User: The target is bacterial bS16, a protein of the small ribosomal subunit. Where does my 94-residue minibinder sit on it?

Target sequence: MAVKLRLKRMGKKRQPIYKVVAADSRSPRDGKFIEAIGTYNPKTEPAAVEIKEERALYWLNVGAQPTTTVRNLLSAQGIFLKRQLQKKGLSEQEIEAKLEEWKKMKQVGLEAKLSKKSAKSKKEETKSEEVKSEDSQEAQGTASEEA

Starting binder: SEEEFYKYLAERAFDEVIAYIKEYGKGLSKKELDEMINAIIKKENGMKKYSWESVADFLDDAIAIGAKYLSSKSFYKYIDAIMDLKDEFEREAQ

A model of the two together, with the target as the first chain:
Amino acid sequence: MAVKLRLKRMGKKRQPIYKVVAADSRSPRDGKFIEAIGTYNPKTEPAAVEIKEERALYWLNVGAQPTTTVRNLLSAQGIFLKRQLQKKGLSEQEIEAKLEEWKKMKQVGLEAKLSKKSAKSKKEETKSEEVKSEDSQEAQGTASEEA
Amino acid sequence: SEEEFYKYLAERAFDEVIAYIKEYGKGLSKKELDEMINAIIKKENGMKKYSWESVADFLDDAIAIGAKYLSSKSFYKYIDAIMDLKDEFEREAQ
């Protein structure tokens, strides 16, 4: 059985909330998947991601292959780090400590990035043809994509 | 044949994704837009087999590329459009 971890629409069109699901990779199946293991809302800043850790680990351990987008989501949530630490045989206490350290360092980096972005956007107002270049303000630094 | 059908879907997927990039990437510099489009072309050129999985993976790769370049305000519309296309393809493949 070939299982993928992929995104699926949650609810109706124009609602920017998606499920992360385990599903059979071999053929399209209308609305069908094996299990929902999380949610993803790309509209917020930062994007809101919720992953059921133990379910994601289970599927990864049985050989499920995440798509590129889901792999990026799982990586950002520390799922692959946790899996690596478990395979090394660390205790749950040691794993929790290392994950908390990793989360703190990631948060420090995010805050620094958002700080540079905010300084740039304060100085710049732009009239875009269609899409606002959101937060584009004249600044010392270089603009980066917020995604 | 089934492979011919999915090759047709892959071609449609490429055309639609390029259109979405142009529509939702209007705030990007020309360099960023070119980088995005070239990344999509590279993913299409790397497709060796035409199946549901390869078409679905291409669409997911397009989402990941969009996440790298687009602001959140543009990206959620872009991903919505790609997921609508995927839903349409799912219905056609029934």

Reply: The site includes a basic stretch of the target with K4, R9, K13 and R14, the rings of Y18 and P42, and a run of threonines, T67 to T69. The binder faces it with helices 3 and 4. Every structure and binding outcome here is computed, not measured.

User: In which direction does D60S/A64I move binding?

Reply: Sharply downward, in the prediction. On the starting binder's helix 3, D60 hydrogen-bonds to target T67 and T69 and to the backbone of T68 and T69, while A64 rests against T68. The variant has no reliable placement. Serine may be too short for that network, or isoleucine too bulky, but the two effects cannot be separated.

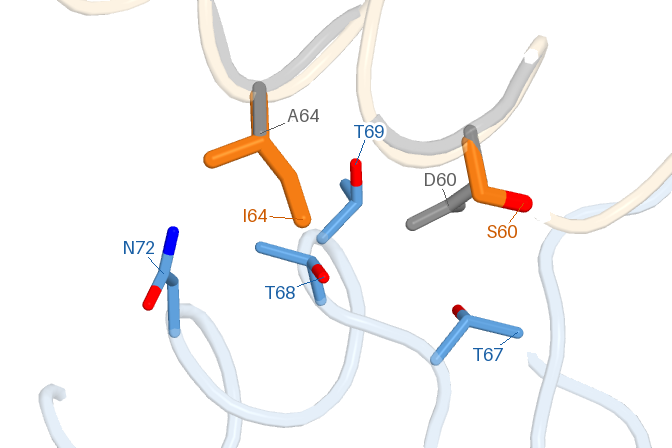
D60S/A64I overlaid on the earlier pose near target T67, T68, T69 and N72, with old side chains gray, new ones orange and target residues blue. Here and below, any dashes link polar atoms that lie close in one sampled model; the text goes by what most predictions agree on, which may be fewer bonds.

User: How would V17I change engagement with the target?

Reply: It strengthens predicted engagement, and this variant becomes the current lead. Neither valine nor isoleucine at this helix 1 position keeps a contact with the target. The pose shifts, perhaps because the extra carbon adjusts the binder's internal packing, but the contacts do not explain the gain.

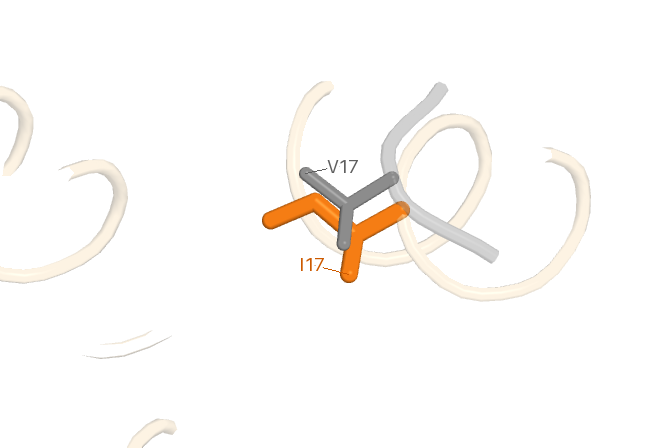
V17I on the binder, with no target residue near enough to draw.

User: I'm deciding whether to order A64Q/A93W. Does it bind better or worse than the current lead?

Reply: Far worse, as modelled. In the lead, binder A64 lies against target T68, and the backbone of A93 on helix 4 hydrogen-bonds to target R29. With both alanines enlarged, no convincing complex emerges. Crowding at either position could be responsible.

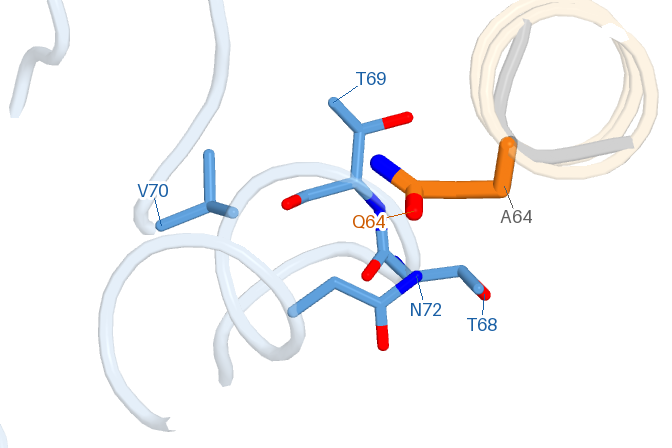
A64Q superimposed on the earlier pose, beside target T68, T69, V70 and N72.

User: Does E53R improve affinity?

Reply: No, predicted affinity drops steeply. E53 on binder helix 3 forms a salt bridge with target K4 and leans on S25, whereas arginine only grazes them. The pose moves, and binder D84 loses a salt bridge to target K13. The likely cause is a positive charge placed where the target's lysine favors a negative one.

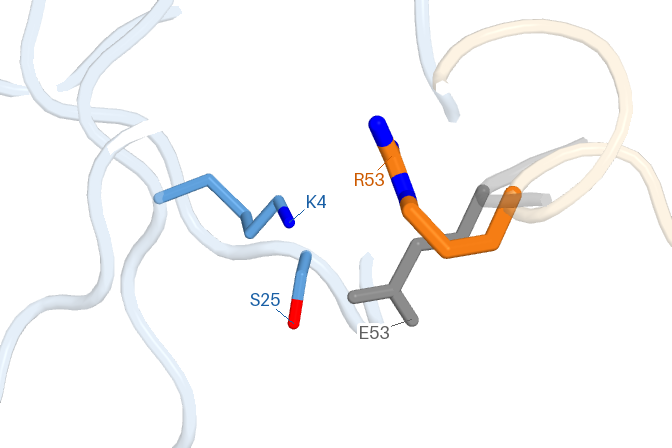
E53R with target K4 and S25.

User: With L28K/Y76D, is binding tightened or loosened?

Reply: Greatly loosened, by the look of the prediction. Binder L28 is a loop residue without a lasting target contact, while Y76 on helix 4 lies against target P16, P42 and K43. The variant cannot be placed with confidence. A charged aspartate may suit those prolines poorly, or losing the leucine may unsettle the binder itself.

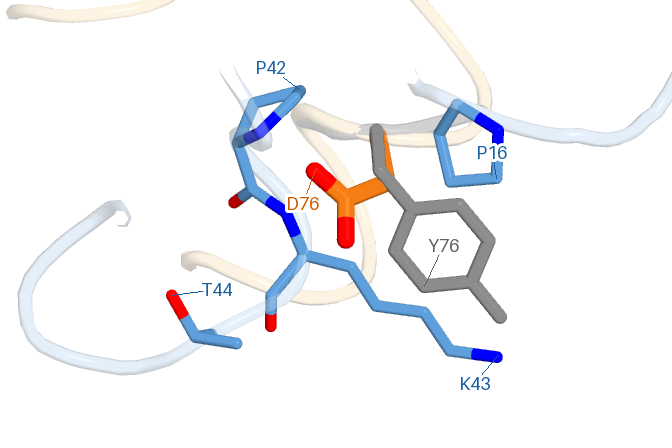
Y76D overlaid on the earlier pose, near target P16, P42, K43 and T44.

User: Which way does binding go with E2W/D57E?

Reply: There is no clear predicted change, so the current lead stays. Position 2 on binder helix 1 has no stable target contact either way. On helix 3, D57 pairs with target K4, but the longer glutamate gives up that salt bridge as the pose shifts. This suggests the bridge is dispensable, unless the tryptophan compensates indirectly.

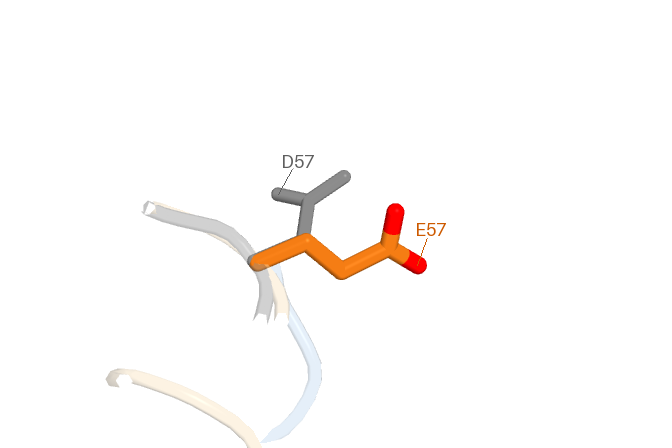
D57E with the old binder superimposed on the new pose and no target residue within drawing range.

User: What would D60N/D87Y do to engagement?

Reply: It weakens modelled engagement severely. The lead uses D60 to hold the target's threonines and D87, on helix 4, to form a salt bridge with target R9. The variant removes both charges and finds no dependable binding position. Asparagine has about the size of aspartate but replaces an acceptor oxygen with a donor group, which may spoil the hydrogen bonds. Losing the R9 pairing could also matter.

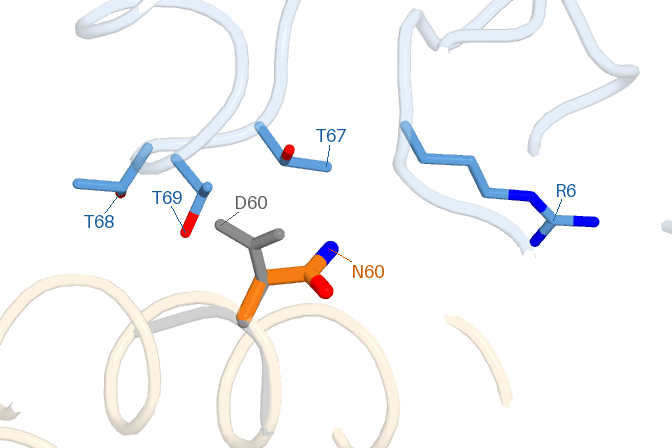
D60N laid over the earlier pose, with target R6, T67, T68 and T69.

User: If I order D87E, should I expect better or worse binding than the current lead?

Reply: Better; predicted binding improves, and D87E joins V17I in the lead. Glutamate keeps the salt bridge that aspartate makes with target R9, although binder D84 loses its bridge to target K13. The longer side chain may reach the arginine more comfortably, but the contacts alone do not establish why it helps.

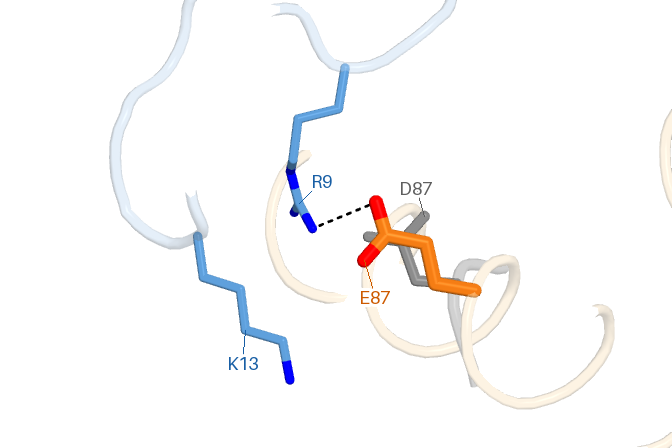
D87E beside target R9 and K13.

User: Is affinity higher with A19K/Y76A?

Reply: Yes, computed affinity improves, and both swaps are carried forward. Position 19 on binder helix 1 makes no persistent target contact before or after. At 76, tyrosine touches target P16 and K43, while alanine keeps only K43. Elsewhere, binder W52 gains contact with target S27, and binder S72 with target K43. Removing the ring may let the helices settle closer, though neither swap can take the credit alone.

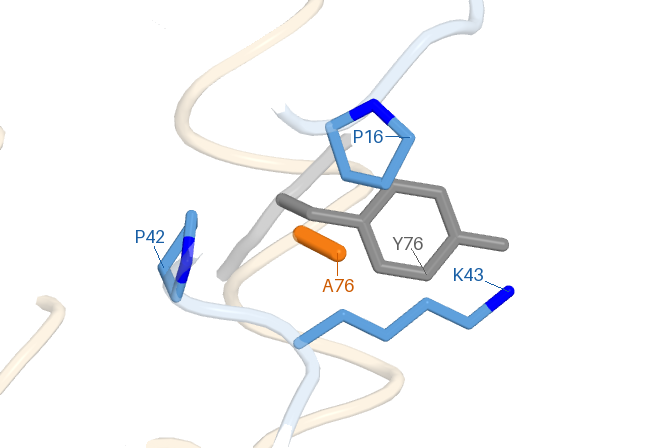
Y76A with target P16, P42 and K43.

User: Does D60Y/F75M tighten or loosen binding?

Reply: It is predicted to loosen it greatly, leaving no well-defined complex. In the lead, D60 bonds to the target's threonine run, and F75 on helix 4 sits against target P42. A bulky tyrosine probably cannot reproduce the aspartate's hydrogen bonds, and flexible methionine may cover the proline less well than a flat ring.

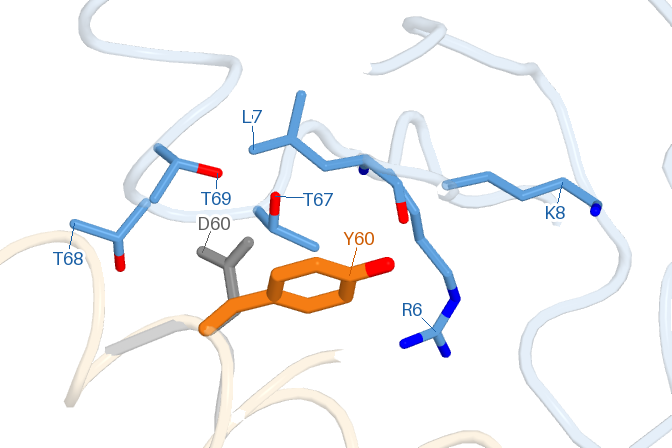
D60Y overlaid on the earlier pose, among target R6, L7, K8 and T67 to T69.

User: What is the direction of any change with Y6F/D60S?

Reply: Downward: expected binding deteriorates badly, with no trustworthy pose. Y6 on binder helix 1 only brushes target P28, while D60 bonds to both side chains and backbone in the threonine run. That makes D60S the likelier culprit, in keeping with the other D60 variants, although a role for the lost tyrosine hydroxyl is not excluded.

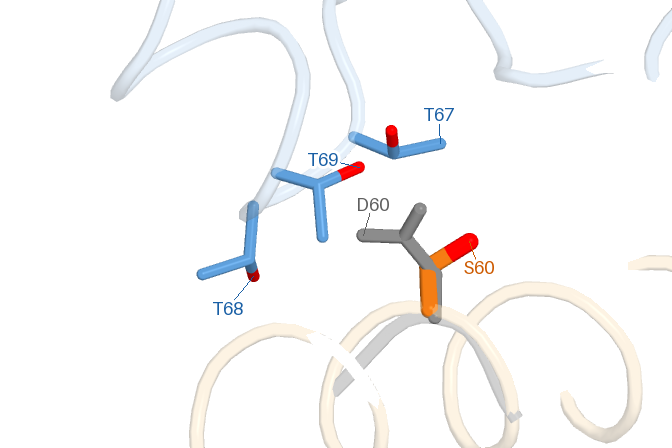
D60S superimposed on the earlier pose, next to target T67, T68 and T69.

User: How does engagement respond to I79F/D80E?

Reply: It weakens drastically in the prediction. On binder helix 4, I79 nestles against target Y18, and D80 forms salt bridges and hydrogen bonds with target R9 and R14. The variant has no reliable placement. Both swaps keep the chemical class and add size, so this patch may have little spare room at one or both positions.

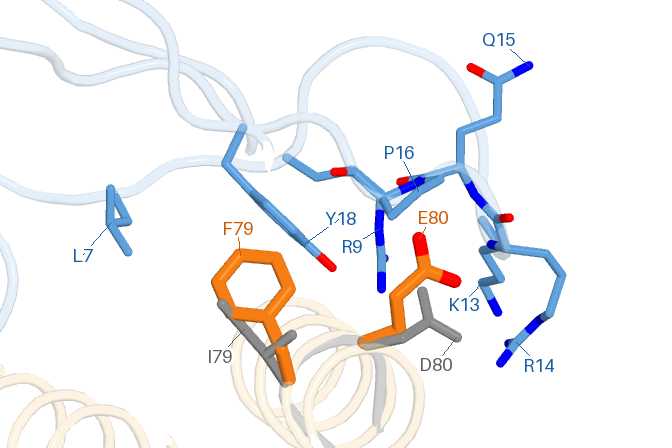
I79F/D80E laid over the earlier pose, with target residues including R9, R14 and Y18.

User: As a candidate to order, is F75Y/I79F better or worse than the current lead?

Reply: Much worse; predicted binding drops. The lead's F75 and I79 meet target P42 and Y18 respectively, and the variant's position is too uncertain to assign contacts. Both variants containing I79F fare badly, which points toward the larger ring, but the added hydroxyl at 75 may carry its own cost.

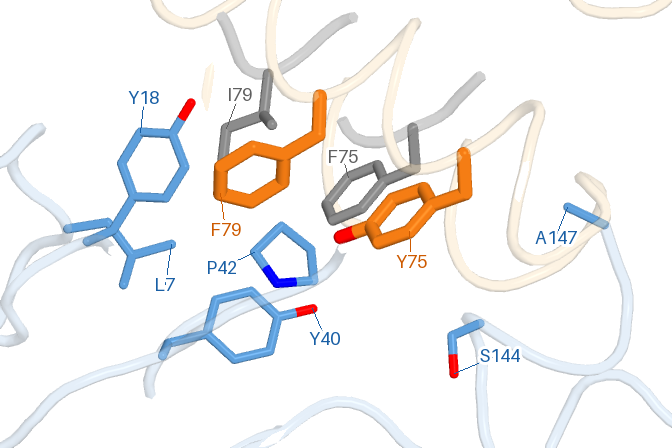
F75Y/I79F with target residues including L7, Y18, Y40 and P42.

User: Does R91Q raise affinity?

Reply: No, modelled affinity is about steady, and the swap is not kept. Neither arginine nor glutamine at this helix 4 position holds a contact with the target. The pose shifts, but the charge here appears to matter little.

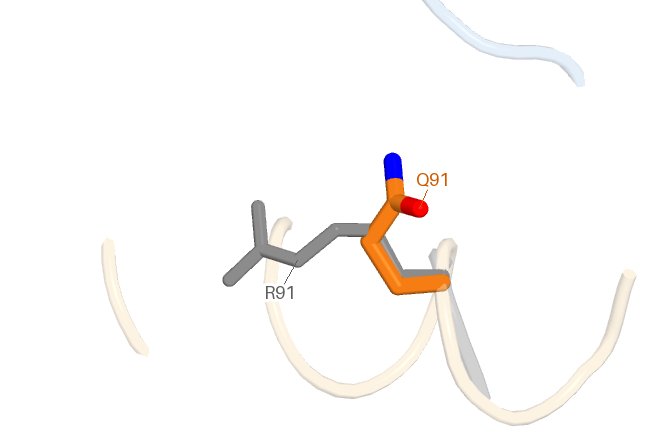
R91Q with the old binder overlaid on the new pose and no target residue close enough to show.

User: Is binding tighter or looser with K86Q?

Reply: Seemingly neither, in the prediction, so the current lead stands. K86 on binder helix 4 sits near the similarly positive target R6. Glutamine removes that pairing and only skims target L7 and K8. The repulsion may simply be too mild for its removal to help.

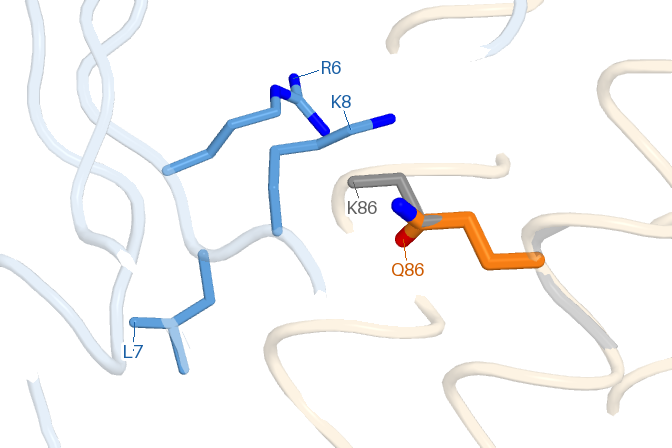
K86Q near target R6, L7 and K8.

User: Which design is best overall?

Reply: The one carrying V17I/A19K/Y76A/D87E, whose predicted binding is far better than the start's and whose interface is modelled with confidence.

Final binder: SEEEFYKYLAERAFDEIIKYIKEYGKGLSKKELDEMINAIIKKENGMKKYSWESVADFLDDAIAIGAKYLSSKSFAKYIDAIMDLKEEFEREAQ

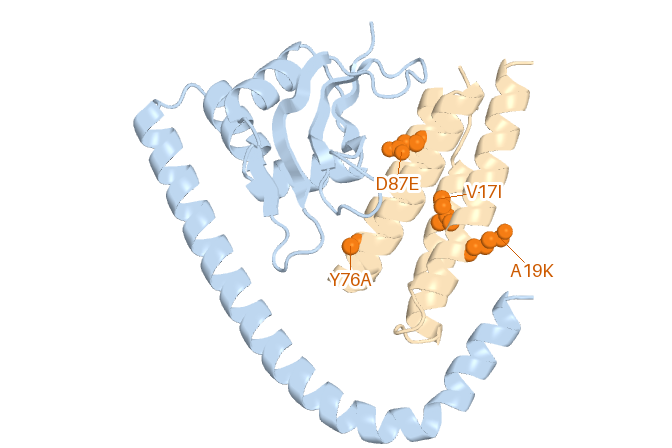
The whole final complex, with the target pale blue, the binder pale orange and the V17I/A19K/Y76A/D87E side chains as orange spheres.

User: What does this target want from a binder?

Reply: The predictions favor acidic side chains facing the target's basic ones: binder E53 at K4, D80 and D84 at R9 and R14, and glutamate over aspartate at 87, opposite R9. They also favor keeping aspartate at 60 to hydrogen-bond with target T67 to T69. Every variant that replaces it fares far worse, though each carries a second swap.

Nonpolar contacts complete the interface, with binder W52 on target S27 and P28, F75 on P42, I79 on Y18, and M83 on L7 and Y18. The favored design has small alanines at 64, 76 and 93, and isoleucine at 17, away from the target. Binder positions 57, 86 and 91 appear more tolerant.

The clearest thing to avoid is reversing the charge at 53. On the less certain evidence of paired swaps, the predictions also discourage aspartate at 76, replacing F75, and adding bulk at 64, 79 or 80.